Reshaping a minibinder against a Chlamydomonas cupin

Our target was a Cupin 2 conserved barrel domain-containing protein from Chlamydomonas. Its binding site was a largely hydrophobic face of strands, bordered by loops that carried several acidic side chains.

The target had this sequence: MDMSSVAEGEATAYRDGRGAIYKFKLGEGVFVNMYFTKAGYRRSGDLHDCNQYDVVLQGRTRLRMLDPHTGSEVVQEYGANDFIVIPARTPHMFEFLEDNYLLEWWDDTFKAWYYKPYRSMIEAGLPLADTEGRDLSLLARPAA

The starting design was an 82-residue minibinder: LEELISKIADLLIEINTNEPSKKERKKLFKELYEVLKELYDKSSEESKLVVKFLKYAIYRVIFKKYGDDDSVKEFKEYLKEI

Predicted complex (target, then binder):
């Protein structure tokens, strides 16, 4: 029996000033989310104990990832129809350069831990220009 | 269902990153279709629409990488079954 049809969770929308999150439960342990985010905002600032997969459906984003072994930051831009892999235990932050739709799923049970150096930046609402062209690894600390 | 989602990702990584030959792509696309079909068939009715959305997103990733190649056209035909 498929117990994926949770009445409160089969299609849940969360909205704030940045846009919206649409959460879908496909089955036990299987989730797919869609994010709408206005240009100029950030999302995530966290890490997971499993792999995360994203497809950019529309728009452009700059993704920052911190290699958990070296502490180095990798910064890459992605646009429509790009496929992104964020490995387990990798702190990451999306910076949205254009209004963006992002499809996202995981390969195991979803758990998230905030990575304060990135998360604090999101909560403070720093303009994207403040981090453009910068290496944020000096502000980021290895996960404990 | 977790293993199906994980396998979709593994196949996408191979297709998108490893630049397989056309012959290898045809095999990978068929396998990807089979996994997507199984996910679709095992999903609840309300979840089937989400699986179709995932299908279209995956197709667009592949089309961006390889264009209107014969292998991609063949893949598109498989996906009509979902």
């Amino acid at each position: 029996m498929d117990m994926s049809s949770v009445a409160e969770g089969e299609a849940t929308a969360y909205r704030d000033g940045r846009g919206a999150i649409y959460k879908f439960k496909l089955g036990e342990g299987v989730f797919v989310n869609m994010y709408f985010t206005k240009a100029g905002y950030r999302r995530s600032g966290d890490l997971h104990d499993c792999n995360q997969y994203d497809v950019v459906l529309q728009g452009r984003t700059r993704l920052r990832m911190l290699d958990p072994h070296t502490g180095s930051e990798v910064v890459q831009e992605y646009g429509a129809n790009d496929f992104i892999v964020i490995p387990a235990r990798t702190p990451h932050m999306f910076e949205f350069l254009e209004d963006n739709y992002l499809l996202e799923w995981w390969d195991d049970t979803f758990k998230a831990w905030y990575y304060k150096p990135y998360r604090s930046m999101i909560e403070a609402g720093l303009p994207l220009a403040d981090t453009e062209g910068r290496d944020l690894s000096l502000l980021a600390r290895p996960a404990a | 269902l977790e293993e199906l989602i994980s396998k979709i990702a593994d196949l996408l990584i191979e297709i998108n990153t490893n630049e397989p030959s056309k012959k290898e792509r045809k095999k990978l696309f068929k396998e990807l279709y089979e996994v997507l079909k199984e996910l679709y068939d095992k999903s609840s009715e309300e979840s089937k629409l989400v699986v179709k959305f995932l299908k279209y997103a995956i197709y667009r990733v592949i089309f961006k990488k390889y264009g209107d190649d014969d292998s991609v056209k063949e893949f598109k035909e498989y996906l009509k079954e979902i």

Every structure here was computed, and every outcome was inferred from those models rather than measured.

The binder met the site with its first and third helices. The first lay against the target's Val30, Tyr53, Phe83 and Trp105, while the third ran from the target's Leu26 across to its Asp82. A script chose one swap at a time, and each mutant was compared with the best design so far, which I'll call the reference.

We began with Val61Met: a far worse binder, by prediction. The binder's Val61, in the third helix, had nestled against the target's Val55 and Phe83. With methionine, no reliable complex emerged, perhaps because the longer chain did not fit a space suited to compact valine.

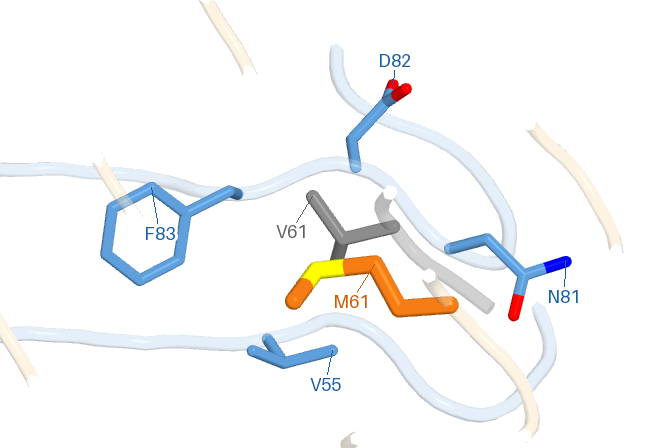
Val61Met is shown near target Val55 and Phe83, with the old side chain gray, the new one orange and target residues blue. Dashes in these pictures mark polar contacts in a single prediction; some don't hold up in repeat predictions, and the text doesn't count them.

Val61Glu was flagged for a possible large loss of predicted affinity. The binder could not be placed with confidence. Glutamate would bring a charge against the target's Val55 and Phe83, which presumably offered nothing to repay the cost of shedding water.

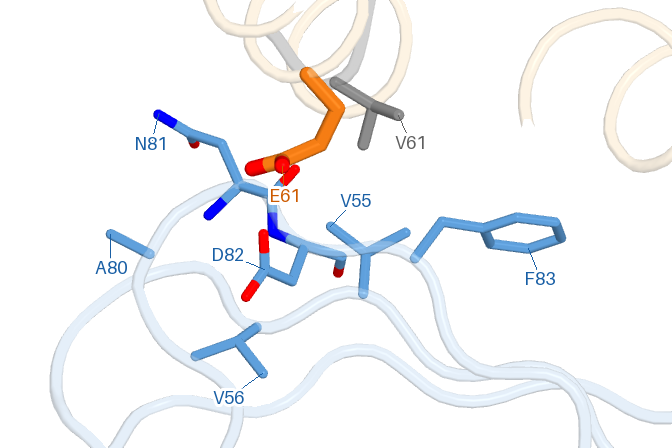
Val61Glu is laid onto the earlier pose, near target Val55, Asp82 and Phe83.

Following Leu54Phe, the binder was expected to hold the target less tightly. Leu54, midway along the third helix, had leaned on the target's Trp105. The mutant's placement was uncertain, and a rigid ring may have been too bulky beside the tryptophan.

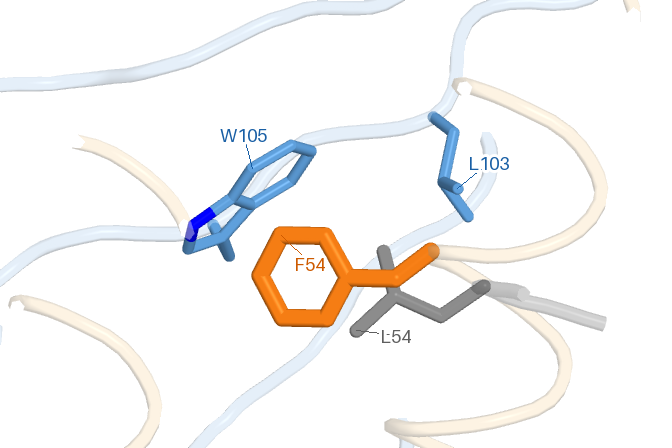
Leu54Phe is laid onto the earlier pose, beside target Leu103 and Trp105.

Once Lys64Pro was in the sequence, predicted affinity was lower. Lys64, further along that helix, had formed a salt bridge with the target's Asp82, hydrogen-bonded to the backbone of its Ala80 and rested on its Asn81. The mutant gave no dependable complex. Proline lacks the charged tip behind those polar bonds, and it may also have distorted the helix.

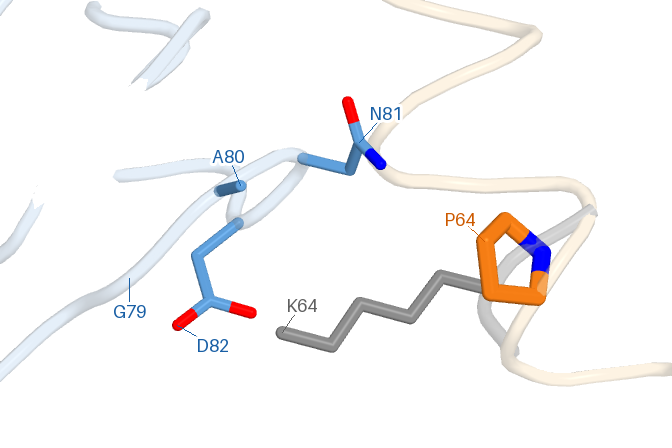
Lys64Pro is laid onto the earlier pose, near target Ala80, Asn81 and Asp82.

Next came Ala9Thr: a better binder in the model. Ala9, in the first helix, had touched the target's Tyr53. Threonine kept that contact and added a hydrogen bond to the target's Trp105. That bond plausibly outweighed the contacts lost between binder Ile5 and target Trp105, and between binder Ile13 and target Val85. This mutant became the reference.

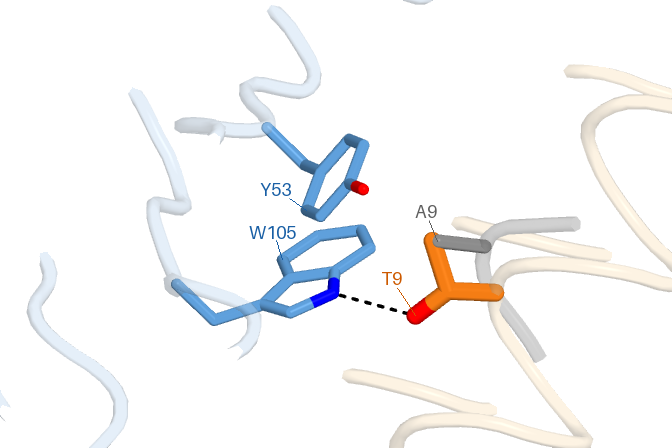
Ala9Thr is shown with target Tyr53 and Trp105.

The flag on Glu46Lys was a possible loss of computed affinity. Glu46, in the third helix, had rested against the target's Gly9, whereas lysine only grazed that glycine and the neighboring Glu10. You might expect the opposite charges to pair, but no salt bridge appeared.

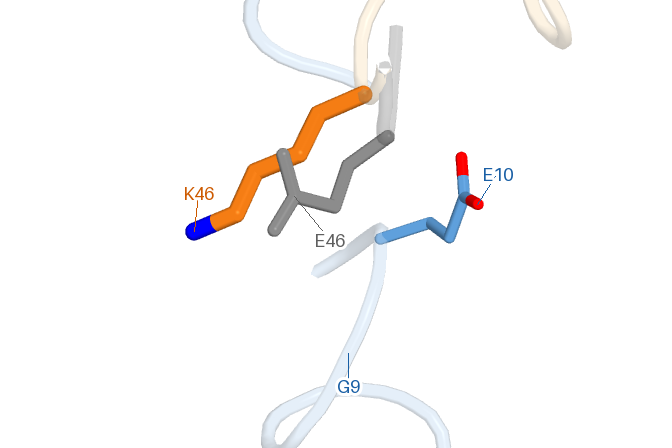
Glu46Lys is shown near target Gly9 and Glu10.

Following Ala57Leu, the binder was predicted to bind less tightly. This third-helix alanine had touched the target's Val55, and leucine also reached the target's Leu57 and Leu103. Elsewhere, binder Leu1 gained target Gly27, but binder Val50 and Phe53 lost target Val32 and Met34, respectively. The extra bulk may have disturbed the seating of the helix.

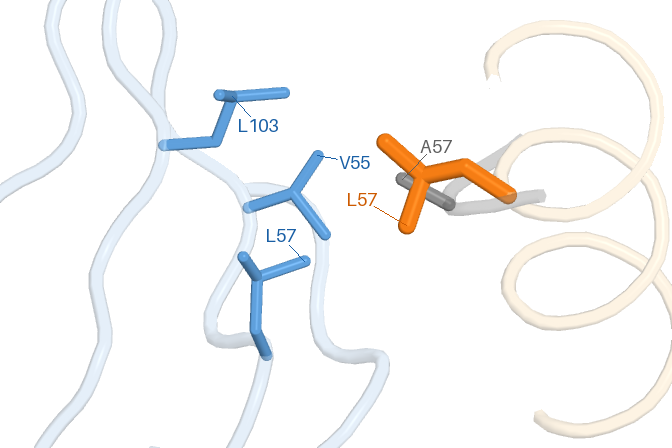
The binder's Ala57Leu is shown against target Val55, Leu57 and Leu103.

With Lys64Tyr in place, modelled affinity was lower. Tyrosine still lay on the target's Asn81 but gave up the salt bridge to Asp82 and the hydrogen bond to Ala80. Other contacts came and went, but the simplest reading of both swaps here was that lysine's charged tip mattered.

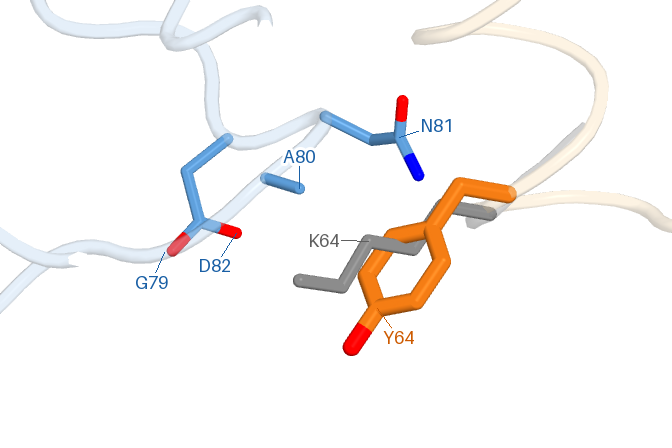
Lys64Tyr is shown beside target Ala80, Asn81 and Asp82.

Then came Val61Ser: a much worse binder, as computed. No trustworthy bound arrangement was found. Small, polar serine probably could not cover the target's Val55 and Phe83 as valine had.

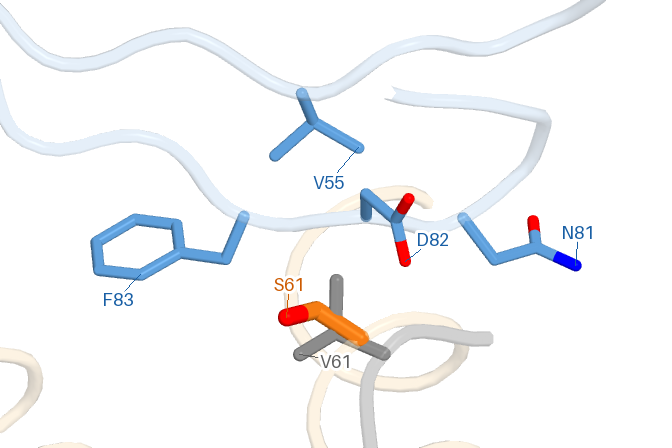
Val61Ser is shown near target Val55 and Phe83.

Val61Ile drew a flag for a possible steep fall in predicted affinity. Isoleucine keeps valine's branching and hydrophobicity and adds just one carbon, yet it too left the complex unresolved. I would infer that the space by the target's Val55 and Phe83 was selective for size as well as chemistry.

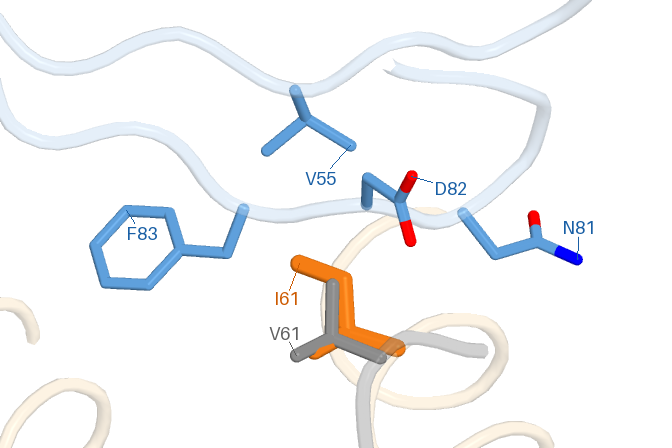
Val61Ile is shown beside target Val55 and Phe83.

After Leu54Val, the binder was expected to bind far less tightly. It had no convincing position on the target, possibly because valine was too short to reach the target's Trp105. With phenylalanine also disfavored, hydrophobicity alone seemed insufficient without leucine's shape.

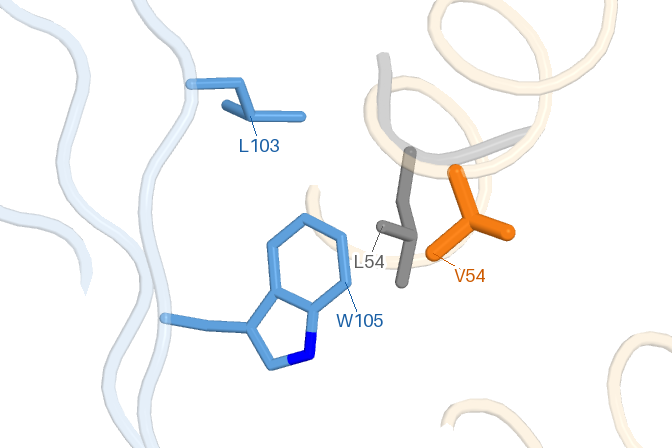
Leu54Val is laid onto the earlier pose, near target Leu103 and Trp105.

Once Arg60Gln was in, predicted affinity was about unchanged. In the reference, this third-helix arginine had hydrogen-bonded to the target's Asn81 and to the backbone of the target's Leu57. Glutamine lost both bonds but stayed against Asn81, suggesting that they added little overall. The reference kept arginine.

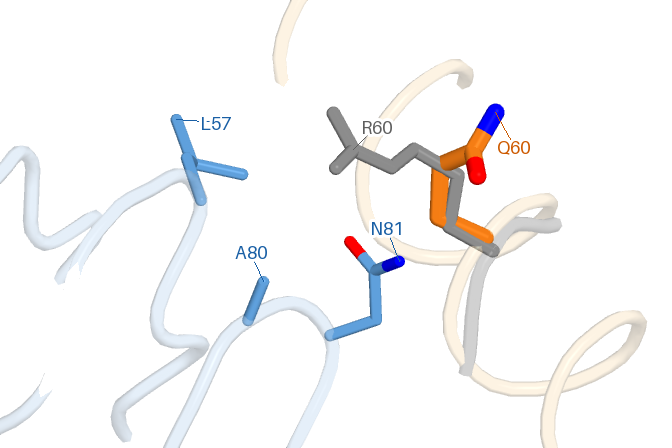
Arg60Gln is shown with target Leu57, Ala80 and Asn81.

Next was Glu2Lys: a far better binder, by prediction. In the reference, this first-helix glutamate had only brushed the target's Glu28, Gly29 and Val30, and in the starting model it had sat near the like charge of target Asp108. Lysine settled against Val30, formed a salt bridge with Asp108 and hydrogen-bonded to target Thr109. Matching that acidic loop apparently outweighed the lost contacts of binder Ile5 with target Val30 and binder Glu46 with target Gly9. The reference now carried Lys2 and Thr9.

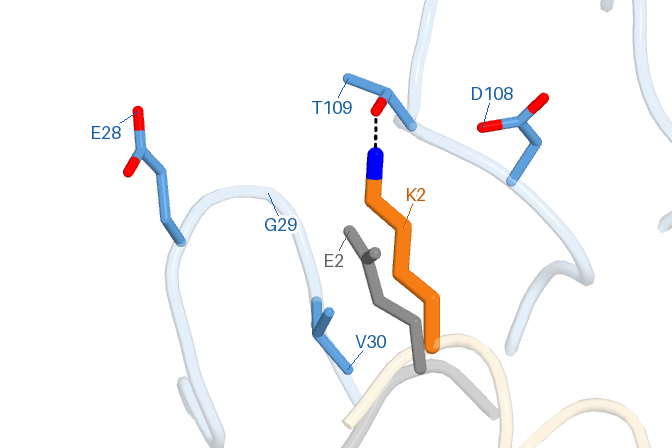
Glu2Lys is shown near target Val30, Asp108 and Thr109.

Leu12Gly was flagged for a possible large drop in modelled affinity. Leu12, in the first helix, had spanned the target's Phe83 and Trp105, while glycine scarcely reached Phe83. Removing the side chain likely uncovered those rings and may have loosened the helix too.

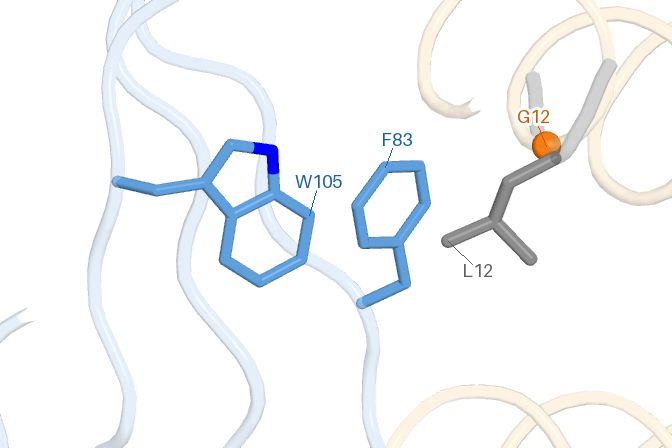
Leu12Gly is shown with target Phe83 and Trp105.

Following Val61Ser, now made on the newer reference, the binder was again predicted to bind far less tightly. Valine's fit against the target's Val55 and Phe83 gave way to an uncertain complex, so Lys2 evidently could not compensate.

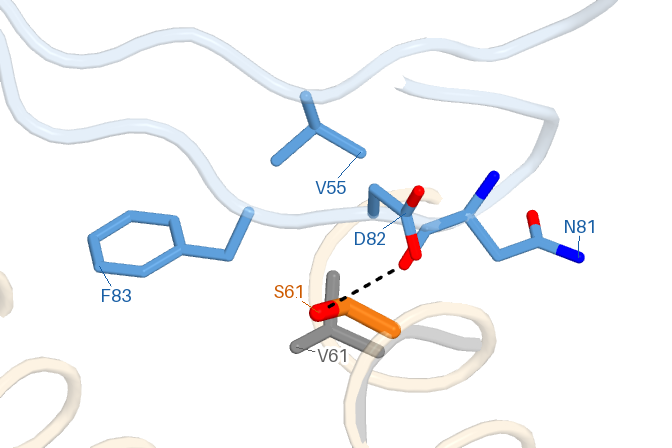
The repeated Val61Ser is shown near target Val55 and Phe83.

With Tyr56Glu in the sequence, computed affinity was higher. Tyr56, in the third helix, had made no consistent contact, whereas glutamate lay against the target's Met1. Meanwhile, binder Arg60 lost its hydrogen bond to target Asn81. The new contact may have helped, though it only weakly explained the gain. Glu56 joined the reference.

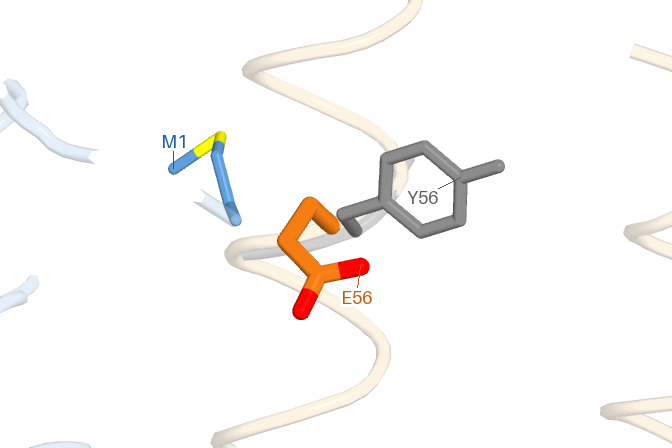
Tyr56Glu is shown beside target Met1.

Then came Phe53Ile: essentially no change in predicted binding. Phe53, in the third helix, had touched the target's Met1, Val6 and Phe24. Isoleucine kept the latter two and traded Met1 for target Leu103, apparently an even exchange of hydrophobic contacts. The reference kept phenylalanine.

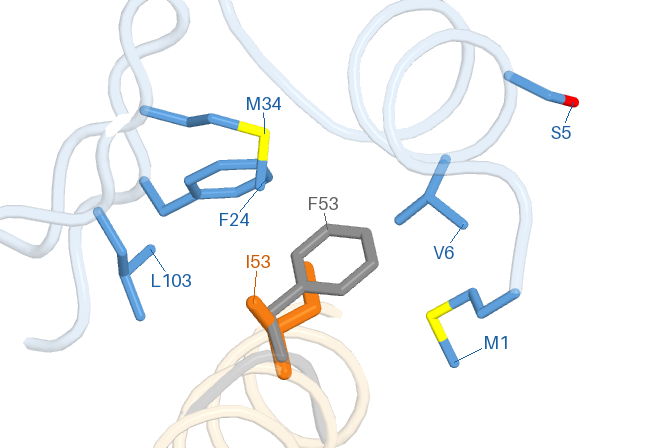
Phe53Ile is shown among target Met1, Val6, Phe24 and Leu103.

The best design overall therefore carried Glu2Lys, Ala9Thr and Tyr56Glu. It was predicted to bind far better than the start, with a confidently modelled interface.

Its sequence was: LKELISKITDLLIEINTNEPSKKERKKLFKELYEVLKELYDKSSEESKLVVKFLKEAIYRVIFKKYGDDDSVKEFKEYLKEI

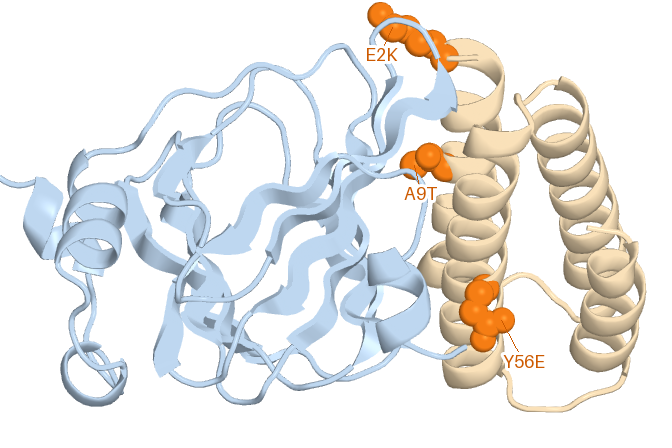
The final complex is shown with the target pale blue, the binder pale orange and the side chains changed from the start as orange spheres.

So what did this target want from a binder? The predictions favored a closely fitted hydrophobic center: valine at binder position 61 against target Val55 and Phe83, leucine at 54 against target Trp105, and leucine at 12 across both of those aromatic rings. Position 57 did better with small alanine than with leucine, while 53 accepted either phenylalanine or isoleucine.

Around that center, they favored polar side chains with definite partners: lysines at 2 and 64 for target Asp108 and Asp82, and threonine at 9 for a hydrogen bond to target Trp105. Glutamate was preferred to tyrosine at 56, and arginine and glutamine served about equally at 60. The predictions argued against resizing 54 or 61, making 61 polar, stripping the side chain from 12, giving up the charge at 64, or placing lysine at 46 merely because an acidic target residue lay nearby.